The target is a Burkholderiales protein of the membrane-bound lysozyme inhibitor of c-type lysozyme family.

Target sequence: MKASLISAACLAVAAPFATAQNKPATKPAAPAAEVTLVCEAVYLPARTTWTRTVGIAYDKKRVRAVQIDGVPVYTFAIQETMILTAVDNERIQIDTAAQTWSSDFRGQATAQGRCERQ

Starting antibody Fv, with VH and VL each numbered sequentially: VH: QVQLVQSGAEVKKPGASVKVSCKAFGYNFIYNQIHWVRQAPGQGLEWVGWIYPVSGTTKYAQKFQGRVTMTRDTSISTAYMELSRLRSDDTAVYYCARARKPDPGIKFDVWGQGTMVTVSS VL: DIQMTQSPSSVSASVGDRVTIACRASQDIYKSLNWYQQRPGKAPQLLIYAASTLKSGVPSRFSGSGSGTDFTLTINSLQPEDFATYYCQQSFDDPFTFGGGTKLEIK

Modelled complex:
């Protein structure tokens, strides 16, 4: 089982292409990202463009770890090519095949964007 | 301790260029935008542009397009703003500021101390 | 470009007074408005973002309100350290323009 930080919505695992998608308890350092997506997200209603960065580490084509803007997210889910997670009240969906970002702050703002693999 | 530390004051002649540096401490430099804002003596604040250090992507206010270049060196957590073809109305304090994005909306939550640039004959 | 108009340009007040500063945007910016305080010779400092959210560490005597085009900064029970210049800024679209400032002076 796992420790540890509980800062995000709890969803669970696994996807391919990586692009793009385990046992016992300590608080290990997050693994370094193997793939980085740089996403240009447009937030509405404000129309503010913001660059978001997604780090993804894999174990044999399975997503093993996720970082958002350089910060590890320990709770995430994989649905086909989608990574589903949350940070600081922002719910986030990344489609690693389509290379898109979508997110929302529960009705206060929404974002959509395209990502480029680095 | 999060802070931004800028290079020292500059005196330039019209037609010259100036390059101001902004070194970041205490946070992950590459994942936060650096914005540049200037303030002429006795005047208000004017937005110049931003750079996102991880990609080097920039956006400039239209009035500065063609005269301003923003760059960074991620190995030393430093952003730069270069303004060319200086004229007397470019005399101002130039600030760098960090913009964070955990909540909706952009905001400048940490500012450098400012760099006075004086352009005179 | 979105133009931001602040009023008044200056205000005289005494310690303990309540002061209200207005900011108007030239178009709907929803809640995409920040307030900054600038003491003489110092860099601006963020007070309020998203129209009404206090930055951590800012005293509760500061409050912000409004949405759309009309916004207000209110300072309840002024303290000596509050005498400074205040700027609004729209964070809706670049260029991220500022209001002209309101200088708060001791009466």
């Amino acid at each position: 089982m796992k420790a540890s930080l509980i800062s995000a919505a709890c969803l669970a695992v696994a996807a391919p292409f990586a692009t793009a998608q385990n046992k016992p308890a300590t608080k290990p350092a997050a693994p370094a990202a193997e793939v980085t997506l740089v996403c240009e997200a447009v937030y509405l209603p404000a129309r503010t463009t913001w660059t978001r960065t997604v780090g993804i580490a894999y174990d044999k084509k399975r997503v093993r770890a996720v970082q958002i803007d350089g910060v590890p997210v320990y709770t995430f889910a994989i649905q086909e090519t989608m990574i589903l997670t949350a940070v600081d009240n922002e719910r986030i969906q990344i489609d690693t095949a389509a290379q898109t970002w979508s997110s929302d702050f529960r009705g206060q703002a929404t974002a959509q964007g395209r990502c480029e693999r680095q | 301790q999060v802070q931004l530390v800028q290079s020292g004051a500059e005196v330039k002649k019209p037609g010259a260029s100036v390059k101001v540096s902004c070194k970041a401490f205490g946070y992950n430099f590459i994942y936060n935008q650096i914005h540049w804002v200037r303030q002429a003596p006795g005047q208000g604040l004017e937005w110049v542009g931003w750079i996102y250090p991880v990609s080097g992507t920039t956006k400039y206010a239209q009035k500065f397009q063609g005269r301003v270049t923003m760059t960074r060196d991620t190995s030393i957590s430093t952003a730069y703003m270069e303004l060319s073809r200086l004229r007397s109305d470019d005399t101002a304090v130039y600030y760098c500021a960090r913009a964070r994005k955990p909540d909706p909306g952009i905001k400048f939550d940490v500012w450098g101390q400012g760099t006075m640039v004086t352009v005179s004959s | 470009d979105i133009q931001m108009t602040q009023s008044p340009s200056s205000v005289s007040a005494s310690v303990g007074d309540r002061v209200t500063i207005a900011c108007r945007a030239s178009q709907d910016i929803y809640k995409s408005l920040n307030w900054y305080q600038q003491r003489p010779g110092k860099a601006p400092q963020l007070l309020i973002y998203a129209a009404s959210t206090l930055k951590s560490g800012v005293p509760s005597r500061f409050s912000g309100s409004g949405s759309g085009t009309d916004f207000t900064l209110t300072i309840n029970s002024l303290q000596p350290e509050d005498f400074a210049t205040y700027y609004c800024q729209q964070s809706f679209d670049d260029p991220f323009t500022f209001g002209g400032g309101t200088k708060l002076e001791i009466k």

All structures and binding effects described here are computed predictions, not laboratory measurements.

## Variant 1: VH Tyr31Lys

The first change is VH tyrosine 31 to lysine, in CDR-H1, where the ring rests on target Thr53, Asp69 and Gly70. Predicted binding is reduced relative to the starting design, which remains the parent. No reliable pose emerges, but a flexible, charged chain probably substitutes poorly for a flat ring.

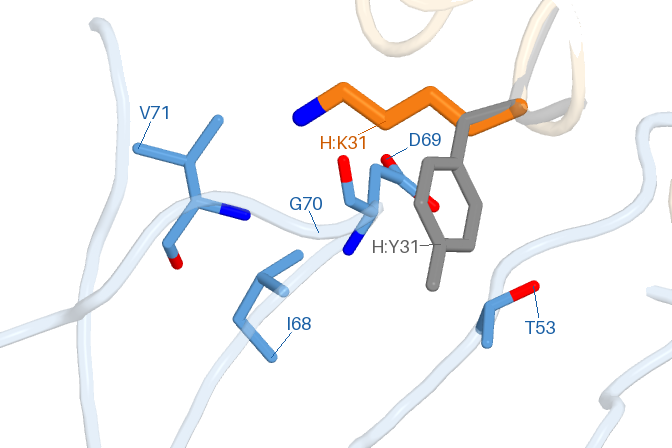
VH tyrosine 31 (gray) to lysine (orange), laid onto the parent's pose, with target residues including Thr53, Asp69 and Gly70 in blue. Dashes in these pictures mark polar contacts in a single prediction; some don't hold up in repeat predictions, and the text doesn't count them.

## Variant 2: VL Phe92Leu

In CDR-L3, changing VL phenylalanine 92 to leucine replaces a residue that packs against target Pro45, Ala46 and Arg47 and makes a backbone hydrogen bond to Thr48. This is predicted to be harmful. Leucine's placement is uncertain, though it may cover less of that target loop.

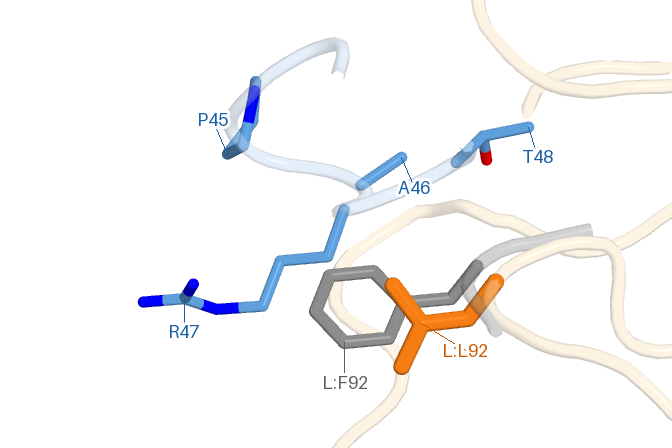
VL phenylalanine 92 to leucine, beside target Pro45 through Thr48.

## Variant 3: VH Pro102Met

Next comes VH proline 102 to methionine, at a CDR-H3 position that only grazes target Phe105. Predicted binding drops, and the complex cannot be modelled with confidence. With so little direct contact at stake, proline's role may be to restrain the loop's backbone.

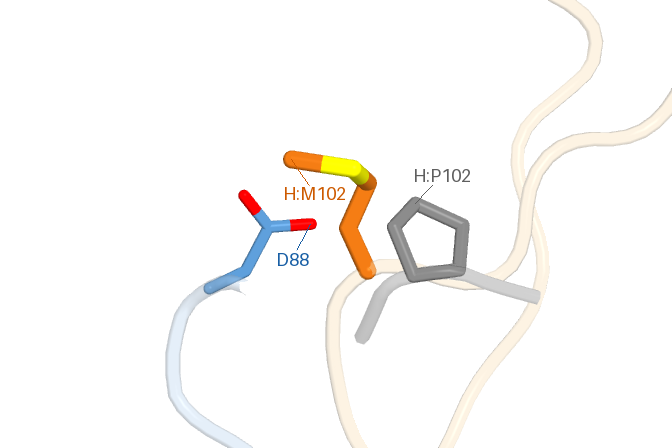
VH proline 102 to methionine, with target Asp88.

## Variant 4: VL Tyr30Ile

Changing VL tyrosine 30 to isoleucine alters a CDR-L1 residue lying against target Pro45. The prediction is that this harms binding. The new contacts are unclear, but aromatic faces stack well on proline, an interaction that branched isoleucine probably cannot reproduce.

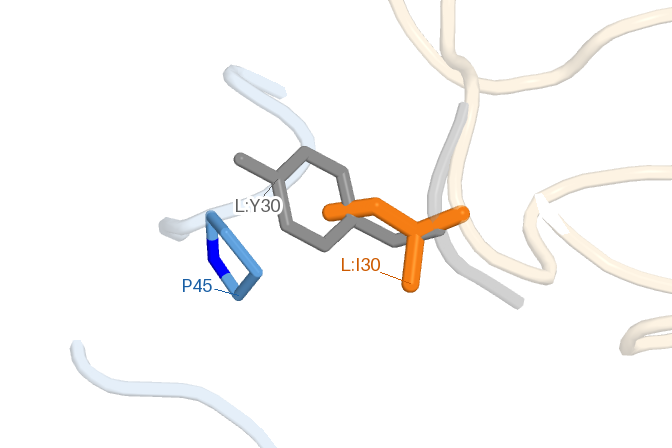
VL tyrosine 30 to isoleucine, near target Pro45.

## Variant 5: VH Tyr31Ser

This variant takes VH tyrosine 31 to serine, at the contact with target Thr53, Asp69 and Gly70. Predicted binding is reduced, with no dependable pose to inspect. Serine retains a hydroxyl but lacks the ring, suggesting that this patch needs a broad packing surface.

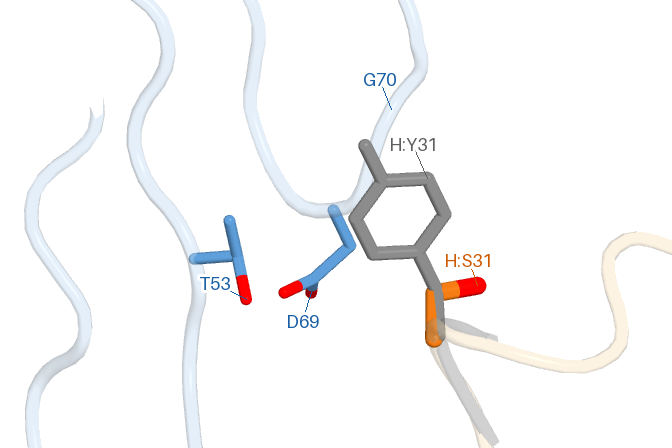
VH tyrosine 31 to serine, laid onto the parent's pose beside target Thr53, Asp69 and Gly70.

## Variant 6: VH Tyr52Gln

In CDR-H2, the change is VH tyrosine 52 to glutamine. The tyrosine touches target Thr51, a strand residue, and hydrogen-bonds to its backbone. Predicted binding is improved, and this variant becomes the parent.

Glutamine still touches Thr51, without that bond in this model. Elsewhere, VH Gln33 gains a hydrogen bond to the target's Thr49 backbone, VH Val54 meets target Thr51, and VL Asp93 forms a salt bridge with target Arg47. VL Ser91 loses its backbone hydrogen bond to target Thr48. The slimmer side chain may let neighboring loops settle against the strand.

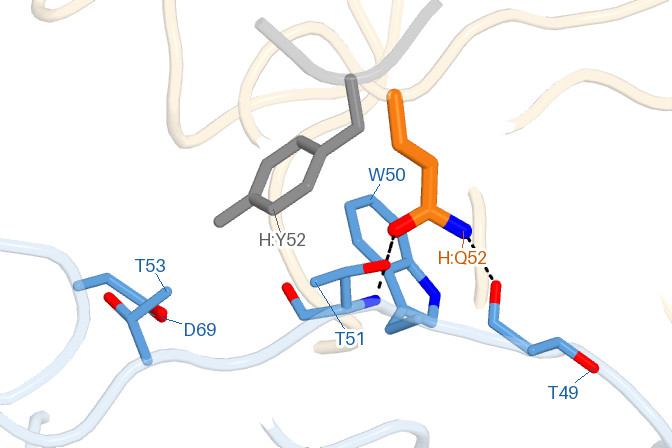
VH tyrosine 52 to glutamine, with target Thr49, Trp50 and Thr51.

## Variant 7: VH Lys101Asp

Changing VH lysine 101 to aspartate reverses a CDR-H3 charge. The lysine contacts target Trp50, forms a salt bridge with Asp88 and presses against the likewise positive Arg52. The swap is predicted to be harmless but brings no clear gain, so the parent stays. Aspartate only brushes Trp50, and relief from repulsion may offset the lost bridge and packing.

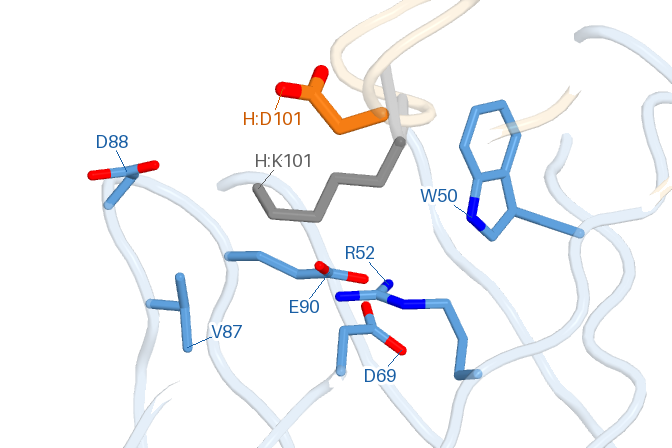
VH lysine 101 to aspartate, among target Trp50, Arg52 and Asp88.

## Variant 8: VH Val54Ile

Going from VH valine 54 to isoleucine enlarges a CDR-H2 side chain resting on target Thr51. Predicted binding is essentially unchanged, and valine is kept. Isoleucine contacts target Thr53 instead, while the bridge between VL Asp93 and target Arg47 disappears. One small packing contact seems about as useful as the other.

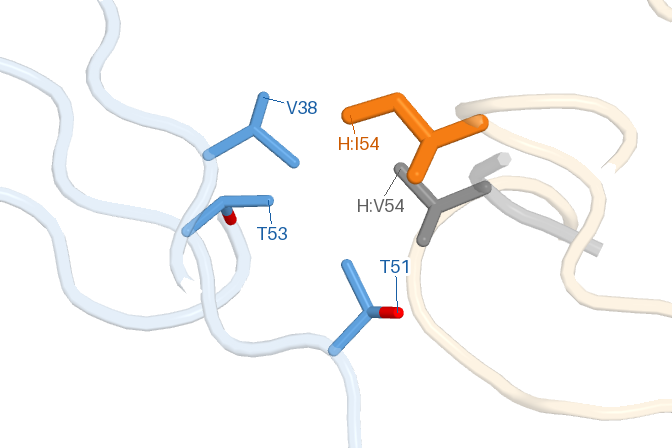
VH valine 54 to isoleucine, near target Val38, Thr51 and Thr53.

## Variant 9: VH Gln33Thr

In CDR-H1, VH glutamine 33 to threonine replaces a residue that hydrogen-bonds to the target's Thr49 backbone and leans on Trp50. Predicted binding falls sharply. The pose is unresolved, but threonine, although polar, is probably too short to make the same bond.

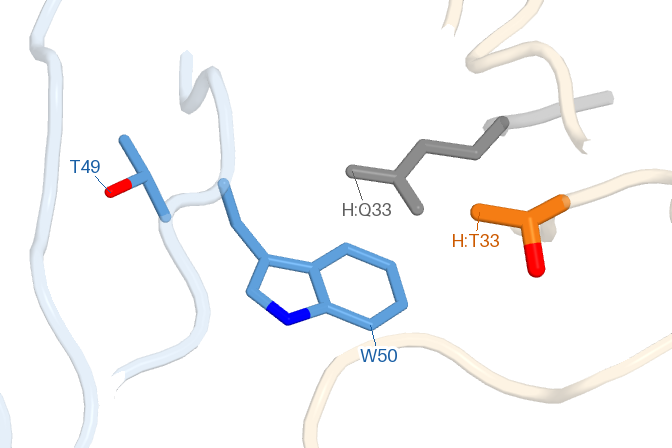
VH glutamine 33 to threonine, beside target Thr49 and Trp50.

## Variant 10: VH Gln33Phe

Changing VH glutamine 33 to phenylalanine puts a ring where the glutamine meets target Thr49 and Trp50. It is predicted to be very harmful, and no trustworthy pose results. A ring could in principle stack on tryptophan, but it cannot replace the amide's hydrogen bonding.

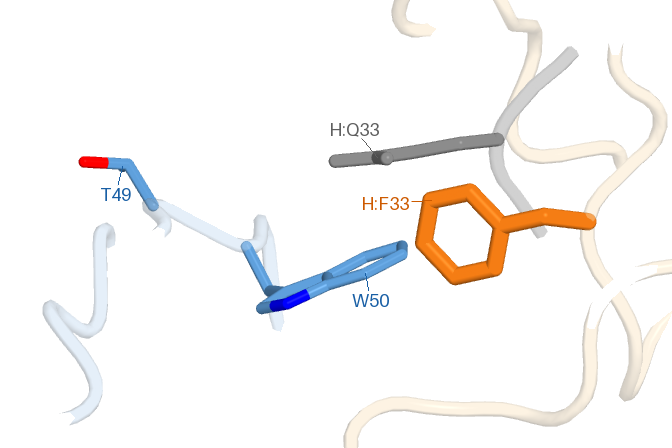
VH glutamine 33 to phenylalanine, with target Thr49 and Trp50.

## Variant 11: VH Tyr31Phe

Here, VH tyrosine 31 to phenylalanine removes the hydroxyl from the ring covering target Thr53, Asp69 and Gly70. Predicted binding holds steady, and the parent is retained. Phenylalanine keeps those contacts, although VL Asp93 loses its bridge to target Arg47. Together with lysine and serine, this points to the ring as the useful feature.

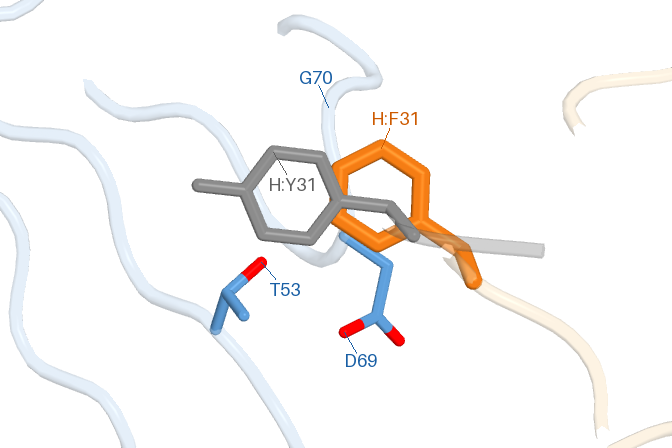
VH tyrosine 31 to phenylalanine, beside target Thr53, Asp69 and Gly70.

## Variant 12: VH Gln33Trp

With VH glutamine 33 to tryptophan, an indole replaces the amide next to target Thr49 and Trp50. Predicted binding is greatly reduced, and the geometry is uncertain. Tryptophan can donate a hydrogen bond, so this position apparently needs glutamine's reach and slim shape as well.

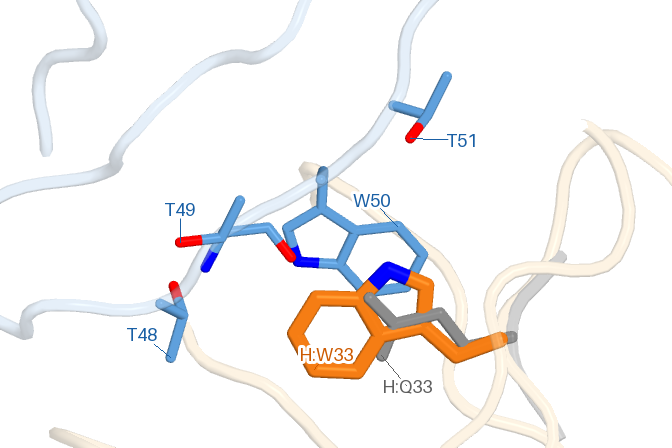
VH glutamine 33 to tryptophan, laid onto the parent's pose near target Thr48 through Thr51.

## Variant 13: VL Ser32Tyr

In CDR-L1, VL serine 32 to tyrosine enlarges a residue that scarcely reaches target Ala46. The change is predicted to be very helpful and is carried into the new parent.

Tyrosine lies against target Pro45 and Ala46, and VH Pro104 gains contact with target Ala109. Packing is lost between VH Lys101 and target Arg52, and from VH Ile106 and VL Phe96 to target Thr48. Covering the nonpolar loop surface probably outweighs those losses.

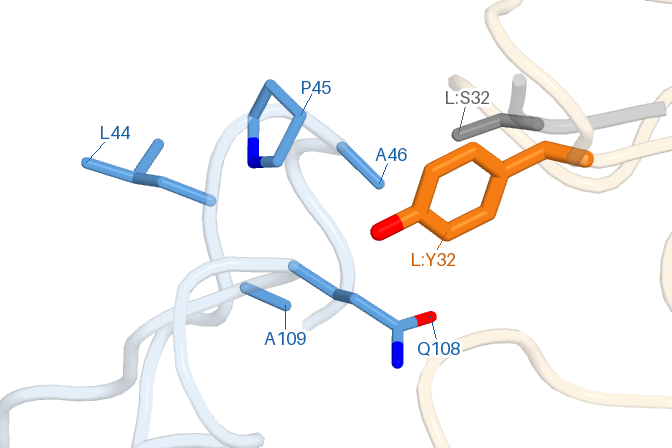
VL serine 32 to tyrosine, with target Pro45, Ala46 and Ala109.

## Variant 14: VH Ala99Phe

Changing VH alanine 99 to phenylalanine adds a ring to a CDR-H3 methyl group that touches target Trp50. A large reduction in binding is predicted. Phenylalanine still meets Trp50, but VH Ile106 no longer does. Although VH Gln52 gains a hydrogen bond to target Thr51 and VL Phe96 regains target Thr48, the bulk probably disrupts the fit around the tryptophan.

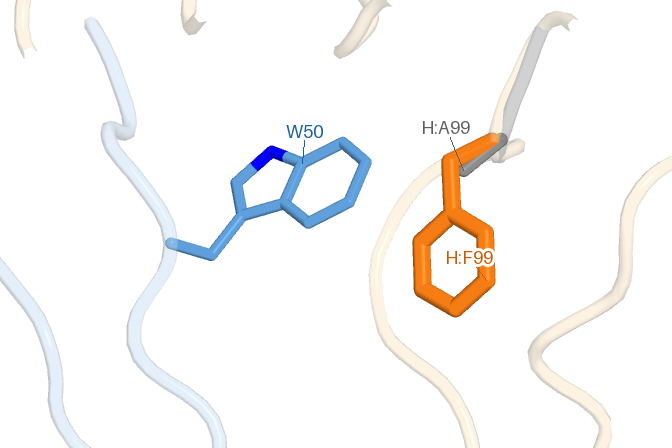
VH alanine 99 to phenylalanine, beside target Trp50.

## Variant 15: VH Pro102Val

The change is VH proline 102 to valine, and in the current parent this proline nestles against target Tyr43 and Trp50. Predicted binding is much reduced.

The pose shifts, leaving valine just skimming target Phe105. VH Gln33 loses its bond to target Thr49, and VH Val54 leaves target Thr51, while VH Lys101 packs against target Tyr43 and Arg52 without the close approach of like charges. As with methionine, losing proline's backbone restraint may be responsible.

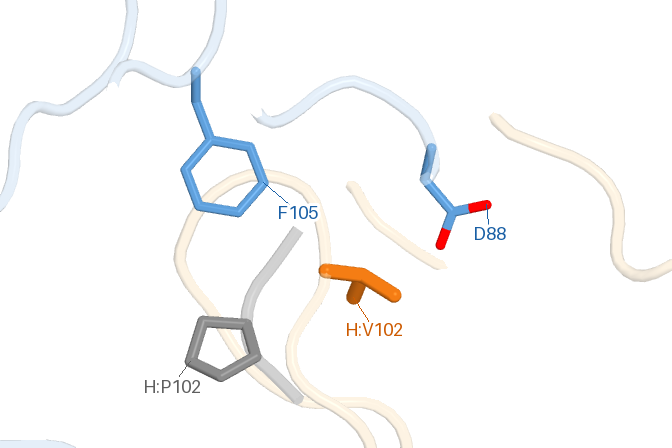
VH proline 102 to valine, with the parent laid onto the variant's pose near target Asp88 and Phe105.

## Variant 16: VH Ser55Thr

In CDR-H2, VH serine 55 to threonine adds a methyl group to a residue that hydrogen-bonds to target Thr51. Predicted binding improves, making this the parent. Threonine loses that bond and only lightly touches target Val38, Glu40 and Thr51, so the contacts do not explain the gain.

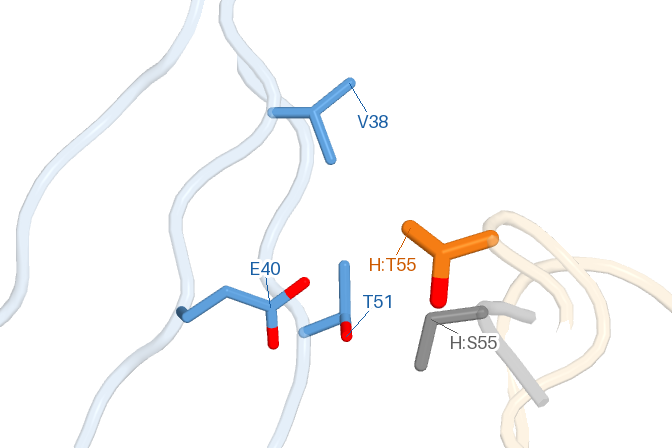
VH serine 55 to threonine, near target Val38, Glu40 and Thr51.

## Variant 17: VH Lys101Phe

Changing VH lysine 101 to phenylalanine replaces the side chain that touches target Trp50, pairs with Asp88 and sits near Arg52. This is predicted to be strongly harmful.

The ring contacts target Tyr43, Trp50, Arg52 and Phe105, and VH Asp103 is no longer close to the like-charged target Asp88. However, VH Gln52 loses the hydrogen bond it makes to the target's Thr51 backbone in this parent, and VH Pro102 leaves target Tyr43. Since aspartate is tolerated in an earlier parent, bulk is a likelier cause than lost charge.

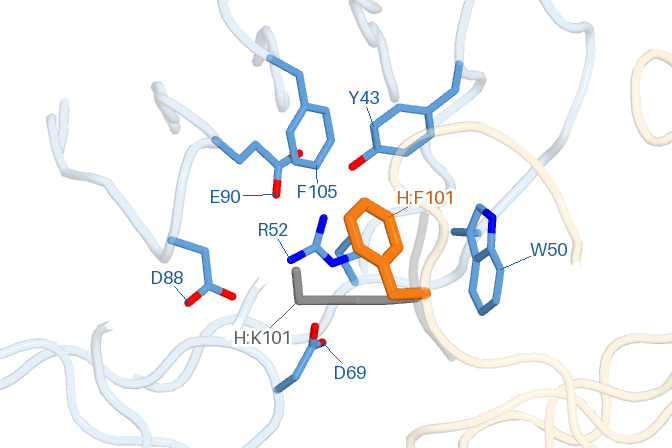
VH lysine 101 to phenylalanine, among target Tyr43, Trp50, Arg52 and Phe105.

## What this target wants

The best design combines VH tyrosine 52 to glutamine, VH serine 55 to threonine and VL serine 32 to tyrosine. Its predicted binding is greatly improved over the start, and its interface is modelled with confidence.

Final sequence: VH: QVQLVQSGAEVKKPGASVKVSCKAFGYNFIYNQIHWVRQAPGQGLEWVGWIQPVTGTTKYAQKFQGRVTMTRDTSISTAYMELSRLRSDDTAVYYCARARKPDPGIKFDVWGQGTMVTVSS VL: DIQMTQSPSSVSASVGDRVTIACRASQDIYKYLNWYQQRPGKAPQLLIYAASTLKSGVPSRFSGSGSGTDFTLTINSLQPEDFATYYCQQSFDDPFTFGGGTKLEIK

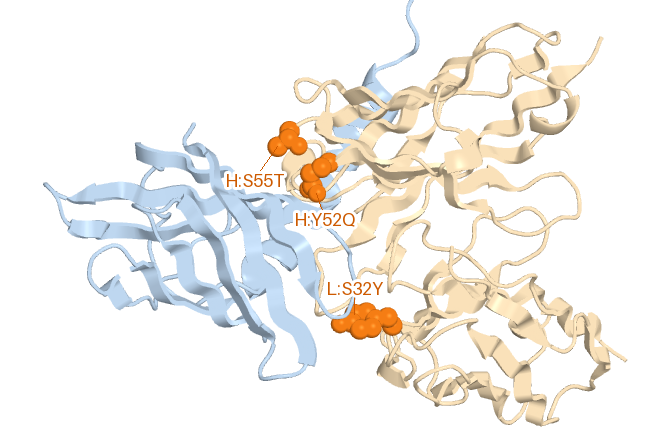
The final complex, with the target pale blue, the binder pale orange and the changed side chains as orange spheres.

The predictions favor aromatic rings at VL 30, 32 and 92, covering the target loop around Pro45 and Ala46. Another ring, either tyrosine or phenylalanine, suits VH 31 over target Thr53, Asp69 and Gly70.

Along the target strand from Thr49 to Thr51, they favor glutamines at VH 33 and 52, both hydrogen-bonded to its backbone in the final model. Nearby, VH 54 accepts valine or isoleucine, and VH 55 prefers threonine to serine. Around target Trp50, the preferred arrangement keeps VH Ala99 small and VH Pro102 rigid, with VH Ile106 packing alongside.

The models argue against removing the aromatic rings, replacing VH Gln33 or Pro102, or putting bulky rings at VH 99 or 101. Shape appears to matter more than charge here, since variants lacking the salt bridge to target Arg47 or Asp88 show little difference in predicted binding.